The target is the DNA-binding domain-containing protein of the bacterial methylated-DNA-[protein]-cysteine S-methyltransferase type: MPTVSPSIRQKIYALVSRIPEGTVATYGQIAERVGMGPRQVGRALAEMPKGVACPWHRVINARGEVSLRSGSKVAHLKQQRLLEREGVVFRNGRVDLEVYRWHPDV

The starting antibody Fv is: VH: EVQLVESGGDLVKPGGSLKLSCAASGFTFSDYYMSWVRQTPDKRLEWVATIGQESGTTYYPDSVKGRFTISRDNAKNTLYLQMSSLKSEDSAMYYCARPDQELGMVLAYWGQGTLVTVSA VL: DIVMTQSPSSLTVTAGEKVTMSCTSSQSILSSGLGINFLTWYQQKPGQPPKVLIYWASNRYSGVPDRFTGSGSGTDFTLTISSVQAEDLAVYYCQNSYKRRLTFGGGTKLELK

Predicted structure:
């Protein structure tokens, strides 16, 4: 997969930082607004430098599931736990996007 | 053991102001949403305010919006409710509450309350 | 906001009787995607703060006796006590928490003869 340029990474991180606590966005939502594919958004978030204060945990897939990072069960549970601390309810590894999806102003 | 202890309830005149405090212990305070819920003399329960882990994430019903401000000091493990433009219908026992957040806003932990009386 | 209506406002029963009380929301509080109703039942004994009995309409909270049963979905909810005990003397409240906005029913007061 091609790497995401630094300027596009900055756009992704800036947009993700606007997601309010206790809400979620899909990779597709972020991708559409920055002019990229969902997988490129996922890659940019997975490759985020340590110390960047970006709420990456608020981005989930279109099925309402947290992403599997490097196949790690620990990373998967950490994202769910962070969202649960924000009052996002999970059942069977999913959230209801009709309840929790961020609807930003255009 | 989760403990929530409210204080600052008092007798105030209509139009007055009052600041309530809730001292929290027995859990990592900064990890949790916190709420204020009041019980009026007729025993009705009314949600008053919620604050998220981030102090800018706040929710209010219309009945108190613009008059009440919820805030928190995570270094002091303390929740606050600043009340202004108080009315007689604000007379109530004010409870501090913490949710069991894995279940949503299921208010599993409550303090014993602090009494606010608004009377001429 | 979603209005929660409880009935009856009070009940007087004999110990050992089955008790049923209702809670109705002005609009659905069901997450159809998860099958979760954002409905909580609380018990409040005199001089005490409320205590959780039932979450998600039908799940007993930790330490709650199995004589307490919650049922219903969408807009119509029921709390049942299969055999009332003396310690069940309390006011019972339902609570909506759909999208983190909390509204409570007016309560049902349970009294024993």
């Amino acid at each position: 997969m091609p790497t995401v340029s630094p300027s596009i990474r900055q756009k992704i991180y800036a947009l993700v930082s606007r997601i309010p606590e206790g809400t979620v966005a899909t990779y597709g939502q972020i991708a559409e607004r920055v002019g990229m594919g969902p997988r490129q958004v996922g890659r940019a978030l997975a490759e985020m430098p340590k110390g960047v204060a970006c709420p990456w945990h608020r981005v989930i897939n279109a099925r309402g599931e947290v992403s599997l990072r490097s196949g790690s069960k620990v990373a998967h549970l950490k994202q769910q736990r962070l969202l649960e601390r924000e009052g996002v309810v999970f059942r069977n590894g999913r959230v209801d996007l009709e309840v929790y999806r961020w609807h930003p102003d255009v | 053991e989760v403990q929530l202890v409210e204080s600052g309830g008092d007798l105030v005149k209509p139009g007055g102001s009052l600041k309530l405090s809730c001292a929290a212990s027995g859990f990592t305070f900064s990890d949790y949403y916190m709420s204020w819920v009041r019980q009026t003399p007729d025993k009705r329960l009314e949600w008053v305010a919620t604050i998220g882990q981030e102090s800018g994430t706040t929710y209010y019903p219309d009945s108190v919006k613009g008059r009440f401000t919820i805030s928190r000091d995570n270094a002091k493990n303390t929740l606050y409710l600043q009340m202004s433009s108080l009315k007689s219908e604000d007379s109530a026992m004010y409870y501090c509450a913490r949710p069991d957040q894995e279940l949503g806003m299921v208010l599993a932990y409550w303090g014993q309350g602090t009494l606010v009386t608004v009377s001429a | 906001d979603i209005v929660m209506t409880q009935s009856p406002s009070s009940l007087t029963v004999t110990a050992g009787e089955k008790v049923t009380m209702s809670c109705t929301s002005s609009q659905s509080i069901l997450s159809s995607g998860l099958g979760i109703n954002f409905l909580t039942w609380y018990q409040q004994k005199p001089g005490q703060p409320p205590k959780v009995l039932i979450y998600w309409a039908s799940n007993r909270y930790s330490g709650v006796p199995d004589r307490f049963t919650g049922s219903g979905s969408g807009t119509d909810f029921t709390l049942t006590i299969s055999s009332v005990q003396a310690e069940d003397l309390a006011v019972y409240y339902c609570q909506n928490s759909y999208k983190r906005r909390l509204t409570f029913g007016g309560g049902t007061k349970l009294e024993l003869k």

The site combines a loop from Pro20 to Thr23, a charged helix bearing Glu84, Arg85 and Glu86, and a stretch from Gly87 to Tyr100 that mixes hydrophobic and charged residues. Antibody residues are marked VH or VL and numbered sequentially along each chain; unmarked residues are the target's. All structures and binding outcomes here are computer predictions, not measurements.

The first candidate changes VH glycine 104 to proline and VL glycine 33 to leucine. The former grazes Val89, and the latter hydrogen-bonds to Asp96 through its backbone. The pair seems to do nothing for predicted binding and is not kept. The proline rests against Gly87 and Val89, and the leucine against Arg94 and Asp96. Lost hydrogen bonds, from VL position 33 and from VH Tyr33 to Glu86, may offset this packing.

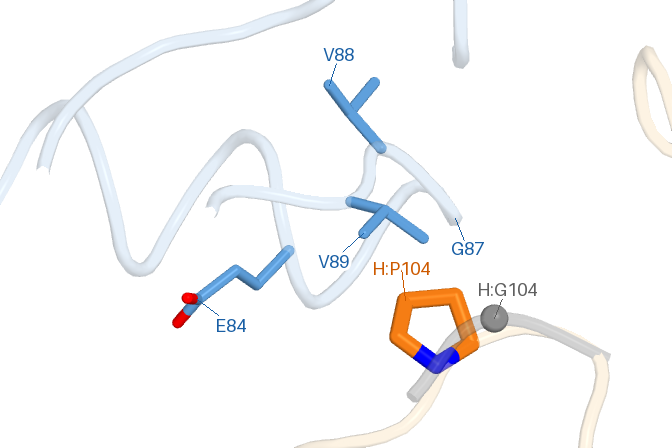
VH glycine 104 to proline near Gly87 and Val89, with the old side chain gray, the new one orange and target residues blue. Each close-up shows one of several predicted models, with close polar atoms joined by dashes; the text goes by what most predictions agree on, which may be fewer bonds.

Next come VH leucine 103 to isoleucine and VL phenylalanine 38 to arginine. The leucine only brushes Val89, while the phenylalanine lies against Val99. When both are applied, modelled contact should weaken, so the incumbent stays. No reliable pose emerges. A charge may suit hydrophobic Val99 poorly, though the changes cannot be separated.

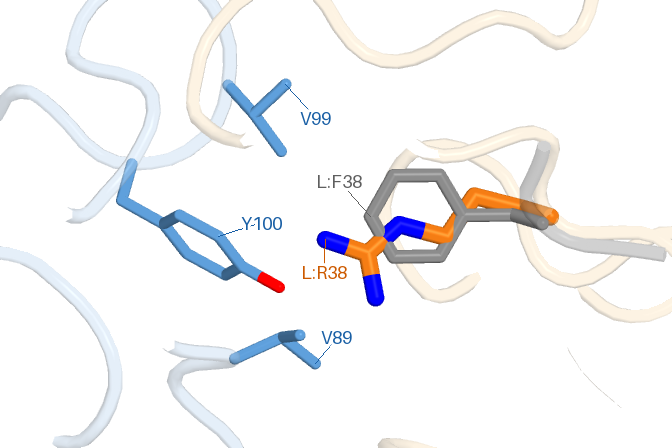
VL phenylalanine 38 to arginine, overlaid on the incumbent's pose, near Val89, Val99 and Tyr100.

VL glycine 33 to isoleucine, alone, revisits the backbone hydrogen bond to Asp96. The predicted interface is plausibly as stable as before, and the glycine stays. Isoleucine trades that bond for packing on Asp96, much as leucine does, suggesting an even exchange.

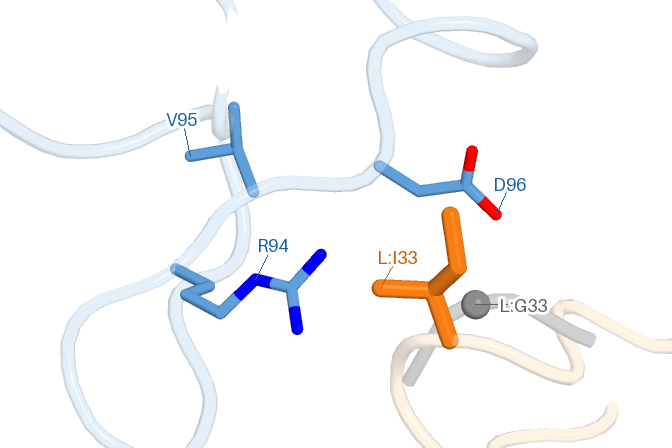
VL glycine 33 to isoleucine beside Arg94, Val95 and Asp96.

VL lysine 99 to isoleucine replaces a side chain that lies along Val99. The change seems to hurt predicted binding and is dropped. The complex has no dependable pose. Lysine may fit because it offers a flexible hydrocarbon stem plus a positive tip near Glu98, whereas isoleucine is branched and uncharged.

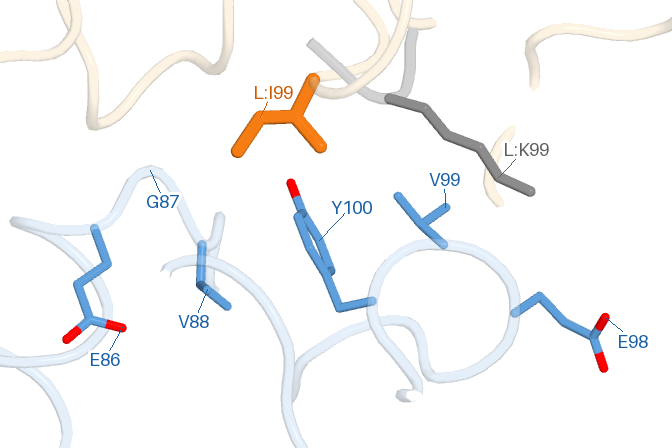
VL lysine 99 to isoleucine near Glu98, Val99 and Tyr100.

VH glutamate 102 to lysine reverses a charge that forms a salt bridge with Arg81 but also sits near Glu84. With it applied, computed contact should strengthen, and this candidate becomes the incumbent. The lysine packs against Glu84 without a salt bridge. Relieving repulsion between the glutamates probably outweighs losing Arg81.

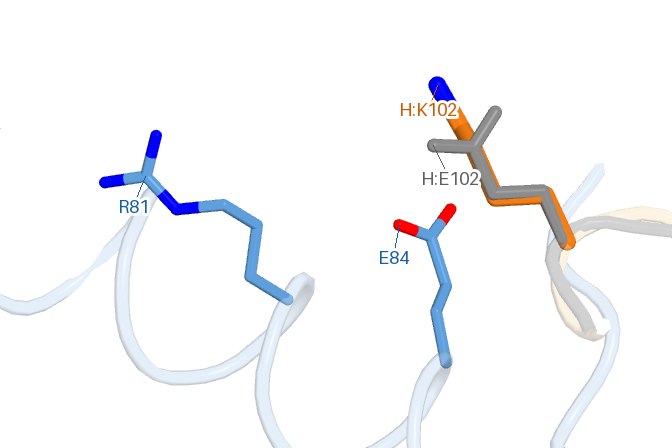
VH glutamate 102 to lysine beside Arg81 and Glu84.

The following candidate changes VH glutamine 53 to proline and VH glutamate 54 to glycine. Both original backbones hydrogen-bond to Glu21. The glutamine also touches Arg85, and the glutamate pairs with Arg58 while lying against the like-charged Glu21. The modelled interface is plausibly less stable, and neither change is kept. No pose can be trusted. Proline lacks an amide hydrogen and glycine adds flexibility, so either could unsettle this loop.

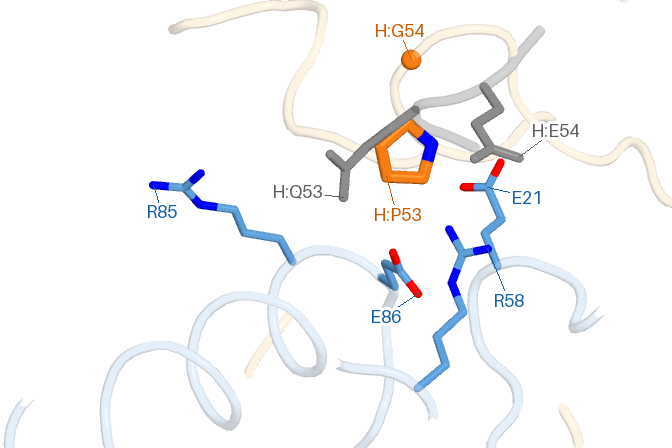
VH glutamine 53 to proline and VH glutamate 54 to glycine near Glu21, Arg58 and Arg85.

VH tyrosine 33 to lysine comes with VH glutamine 101 to tryptophan. The tyrosine touches Glu21 and Glu86 and hydrogen-bonds to the Glu86 backbone; the glutamine rests on Arg85. Predicted binding seems unmoved, leaving the incumbent in place. Lysine keeps the Glu86 contacts, and tryptophan spans Arg81 and Arg85. Contacts with Glu21 are both gained and lost, so the effects may cancel.

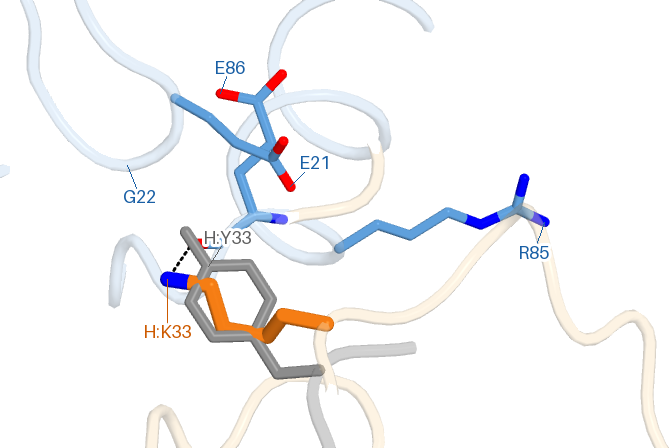
VH tyrosine 33 to lysine near Glu21, Arg85 and Glu86.

From those same contacts, another candidate takes VH tyrosine 33 to leucine and VH glutamine 101 to asparagine. Modelled contact should strengthen, and both changes carry forward. Leucine packs on Glu86, asparagine on Arg85, and VH Tyr59 gains a hydrogen bond to the Glu21 backbone. That bond also appears in the previous candidate, and others are lost here, so the contacts leave the gain unexplained.

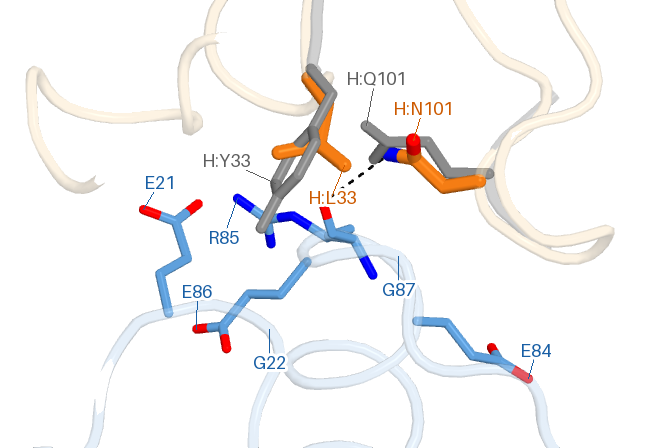
VH tyrosine 33 to leucine and VH glutamine 101 to asparagine near Glu21, Arg85 and Glu86.

VL glycine 35 to leucine is paired with VL tyrosine 98 to glutamate. The glycine backbone bonds to Arg91, and the tyrosine leans on Val99. The predicted interface is plausibly less stable, so the pair is set aside. Both contacts survive, but VL Phe38 leaves Val99. Thinner aromatic cover there, or a new acid near Glu98, could be responsible, as could the leucine.

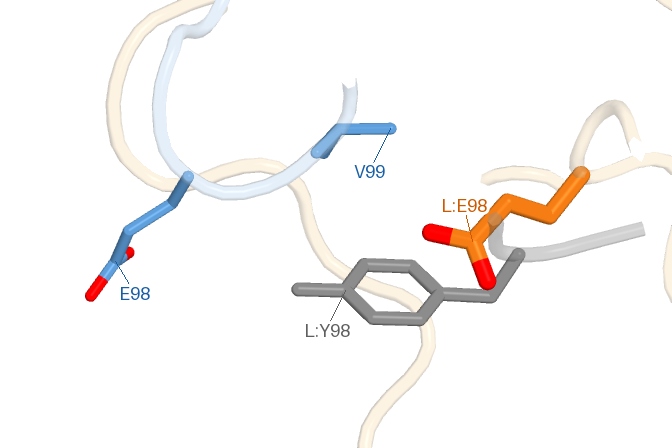
VL tyrosine 98 to glutamate beside Glu98 and Val99.

VL phenylalanine 38 to methionine and VL tyrosine 98 to threonine replace two rings that press on Val99. Together they seem to hurt predicted binding badly and are discarded. No credible pose remains. Every candidate that replaces either ring fares worse, hinting that Val99 favors aromatic neighbors, though neither is replaced alone.

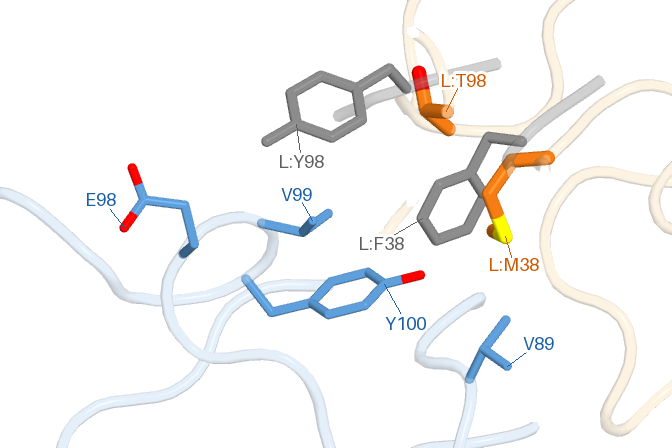
VL phenylalanine 38 to methionine and VL tyrosine 98 to threonine around Val99 and Tyr100.

Next are VH glutamine 53 to arginine and VH methionine 105 to tryptophan. The glutamine contacts Glu21 and Arg85, while the methionine makes no lasting contact. When both are applied, computed contact should strengthen, giving a new incumbent. Arginine keeps the backbone bond to Glu21 and forms salt bridges with Glu21 and Glu86, which may outweigh its proximity to Arg85. The tryptophan stays off the target but could help indirectly.

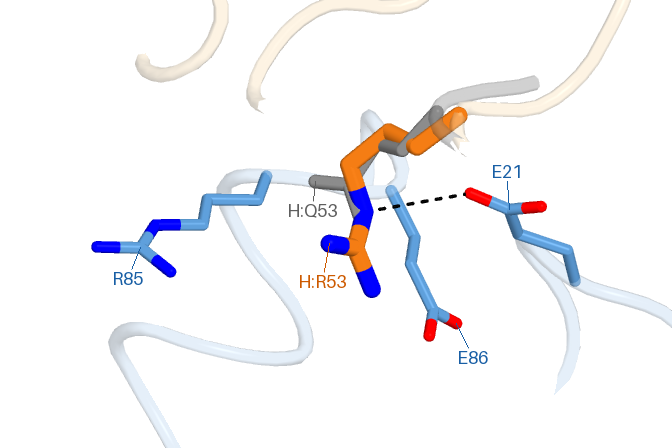
VH glutamine 53 to arginine among Glu21, Arg85 and Glu86.

VH leucine 33 to tyrosine restores the starting residue, alongside VH glycine 52 to valine. The leucine rests on Glu86, and the glycine skims Glu21. The modelled interface is plausibly far less stable, and the incumbent stands. Tyrosine still meets Glu86 and valine now presses on Glu21, but VH Thr57 and VH Tyr59 lose their bonds to the Glu21 backbone. Since tyrosine is tolerated earlier, crowding by valine is the likelier cause, though unproven.

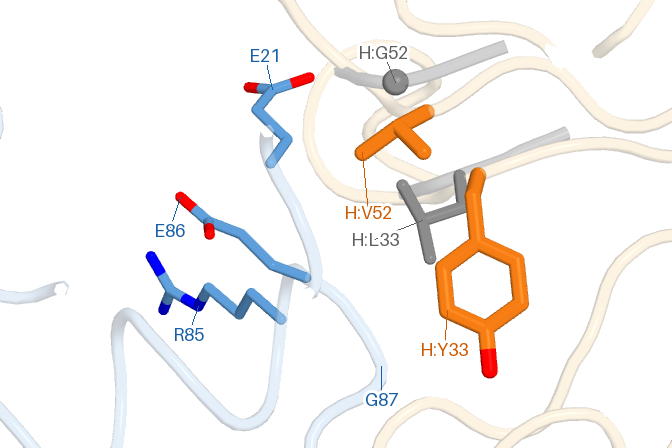
VH leucine 33 to tyrosine and VH glycine 52 to valine near Glu21 and Glu86.

VH threonine 57 to serine trims a residue that packs on Glu21 and hydrogen-bonds to its backbone. The change seems to do nothing for predicted binding and is not adopted. Serine still touches and bonds to Glu21, suggesting that the methyl group is dispensable.

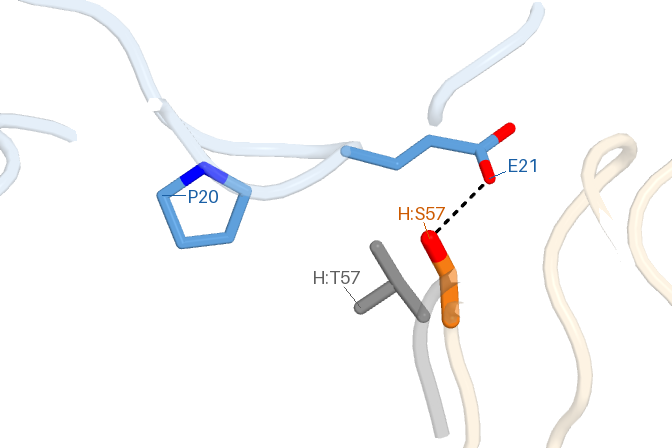
VH threonine 57 to serine beside Pro20 and Glu21.

VH leucine 33 to phenylalanine comes with VL leucine 30 to phenylalanine. The VH leucine lies on Glu86, and the VL one has no consistent contact. With both applied, modelled contact should strengthen, and they join the incumbent. VH Phe33 covers Glu86 and Gly87, while VL Phe30 stays clear of the target. The broader packing may help, even as VH Arg53 loses its Glu21 salt bridge, but neither change can claim the credit alone.

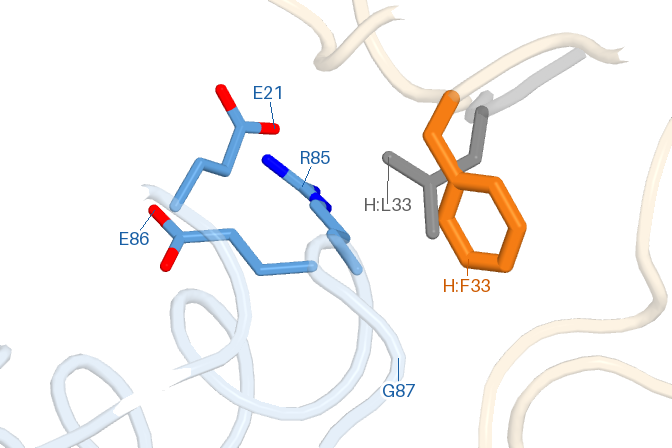
VH leucine 33 to phenylalanine near Glu86 and Gly87.

Another candidate changes VH glycine 104 to leucine and VL serine 31 to methionine. The glycine just reaches Gly87 and Val89, and the serine hydrogen-bonds to Asp96. The predicted interface is plausibly much less stable, so both are dropped. No convincing pose is found. Methionine cannot replace the serine hydroxyl, and leucine may be too long for a space that accepts compact proline.

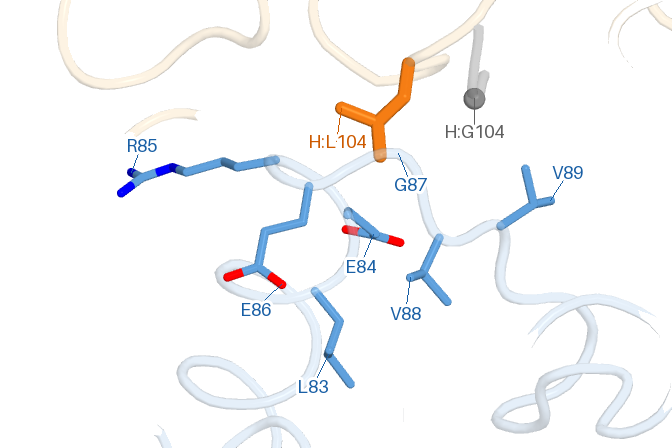
VH glycine 104 to leucine, overlaid on the incumbent's pose, near Gly87 and Val89.

VL leucine 34 to glutamine alters a side chain nestled among Val89, Arg91, Val95 and Asp96. The change seems to hurt predicted binding severely and is not kept. Glutamine adds hydrogen bonds to the Val89 and Arg94 backbones but no longer packs on Val89. These bonds probably cannot repay the cost of burying a polar amide in place of a hydrophobic group.

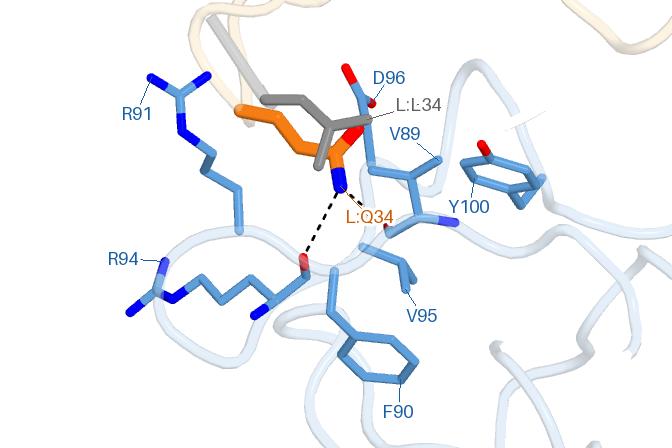
VL leucine 34 to glutamine among Val89, Arg91, Val95 and Asp96.

VH threonine 57 to alanine is combined with VH leucine 103 to proline. The threonine touches Pro20 and Glu21 and bonds to the Glu21 backbone; the leucine grazes Val89. When both are applied, computed contact should weaken sharply, and the incumbent holds. Alanine keeps the packing but loses the bond, and proline has no stable contact. The neutral result with serine points to the hydroxyl, although proline could also distort its own loop.

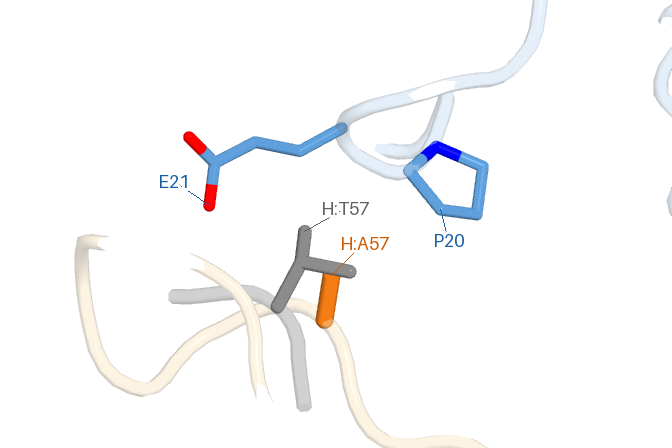
VH threonine 57 to alanine beside Pro20 and Glu21.

The best design overall carries VH Phe33, VH Arg53, VH Asn101, VH Lys102, VH Trp105 and VL Phe30. It is predicted to bind far better than the start, with moderate confidence in the modelled interface.

Its sequence is: VH: EVQLVESGGDLVKPGGSLKLSCAASGFTFSDYFMSWVRQTPDKRLEWVATIGRESGTTYYPDSVKGRFTISRDNAKNTLYLQMSSLKSEDSAMYYCARPDNKLGWVLAYWGQGTLVTVSA VL: DIVMTQSPSSLTVTAGEKVTMSCTSSQSIFSSGLGINFLTWYQQKPGQPPKVLIYWASNRYSGVPDRFTGSGSGTDFTLTISSVQAEDLAVYYCQNSYKRRLTFGGGTKLELK

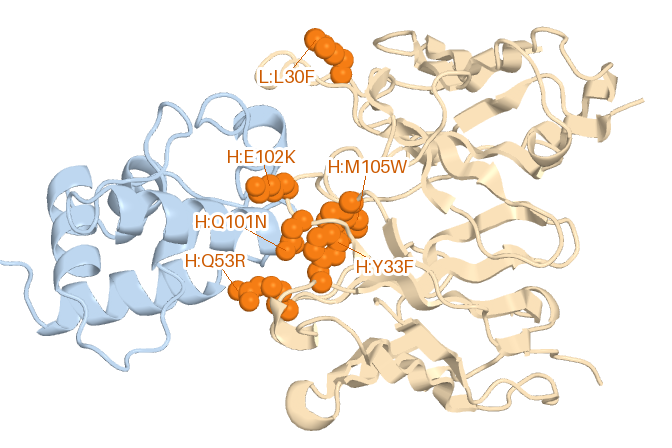
The final complex, with the target pale blue, the antibody pale orange and side chains that differ from the start as orange spheres.

On the VH side, the predictions favor positive charge facing the target's glutamates: lysine at VH 102 beside Glu84 and, less certainly, arginine at VH 53 near Glu21 and Glu86. VH Asp31 pairs with Arg85, and VH Phe33 covers Glu86 and Gly87. The Glu21 backbone appears to want hydrogen bonds from a small hydroxyl side chain at VH 57 and from VH Tyr59, with glycine at VH 52 leaving room.

On the VL side, the predictions favor hydrophobic leucine at VL 34 between Val89 and Val95, and lysine at VL 99 along Glu98 and Val99. Evidence from paired changes also supports rings at VL 38 and VL 98 against Val99, and serine at VL 31 for Asp96.

The clearest things to avoid, by these predictions, are an acid beside Glu84, a polar replacement for VL Leu34 and a branched hydrophobic one for VL Lys99. Added bulk at VH 52, leucine at VH 104 and proline at VH 53 or VH 103 are also suspect, though each is tried only alongside another change.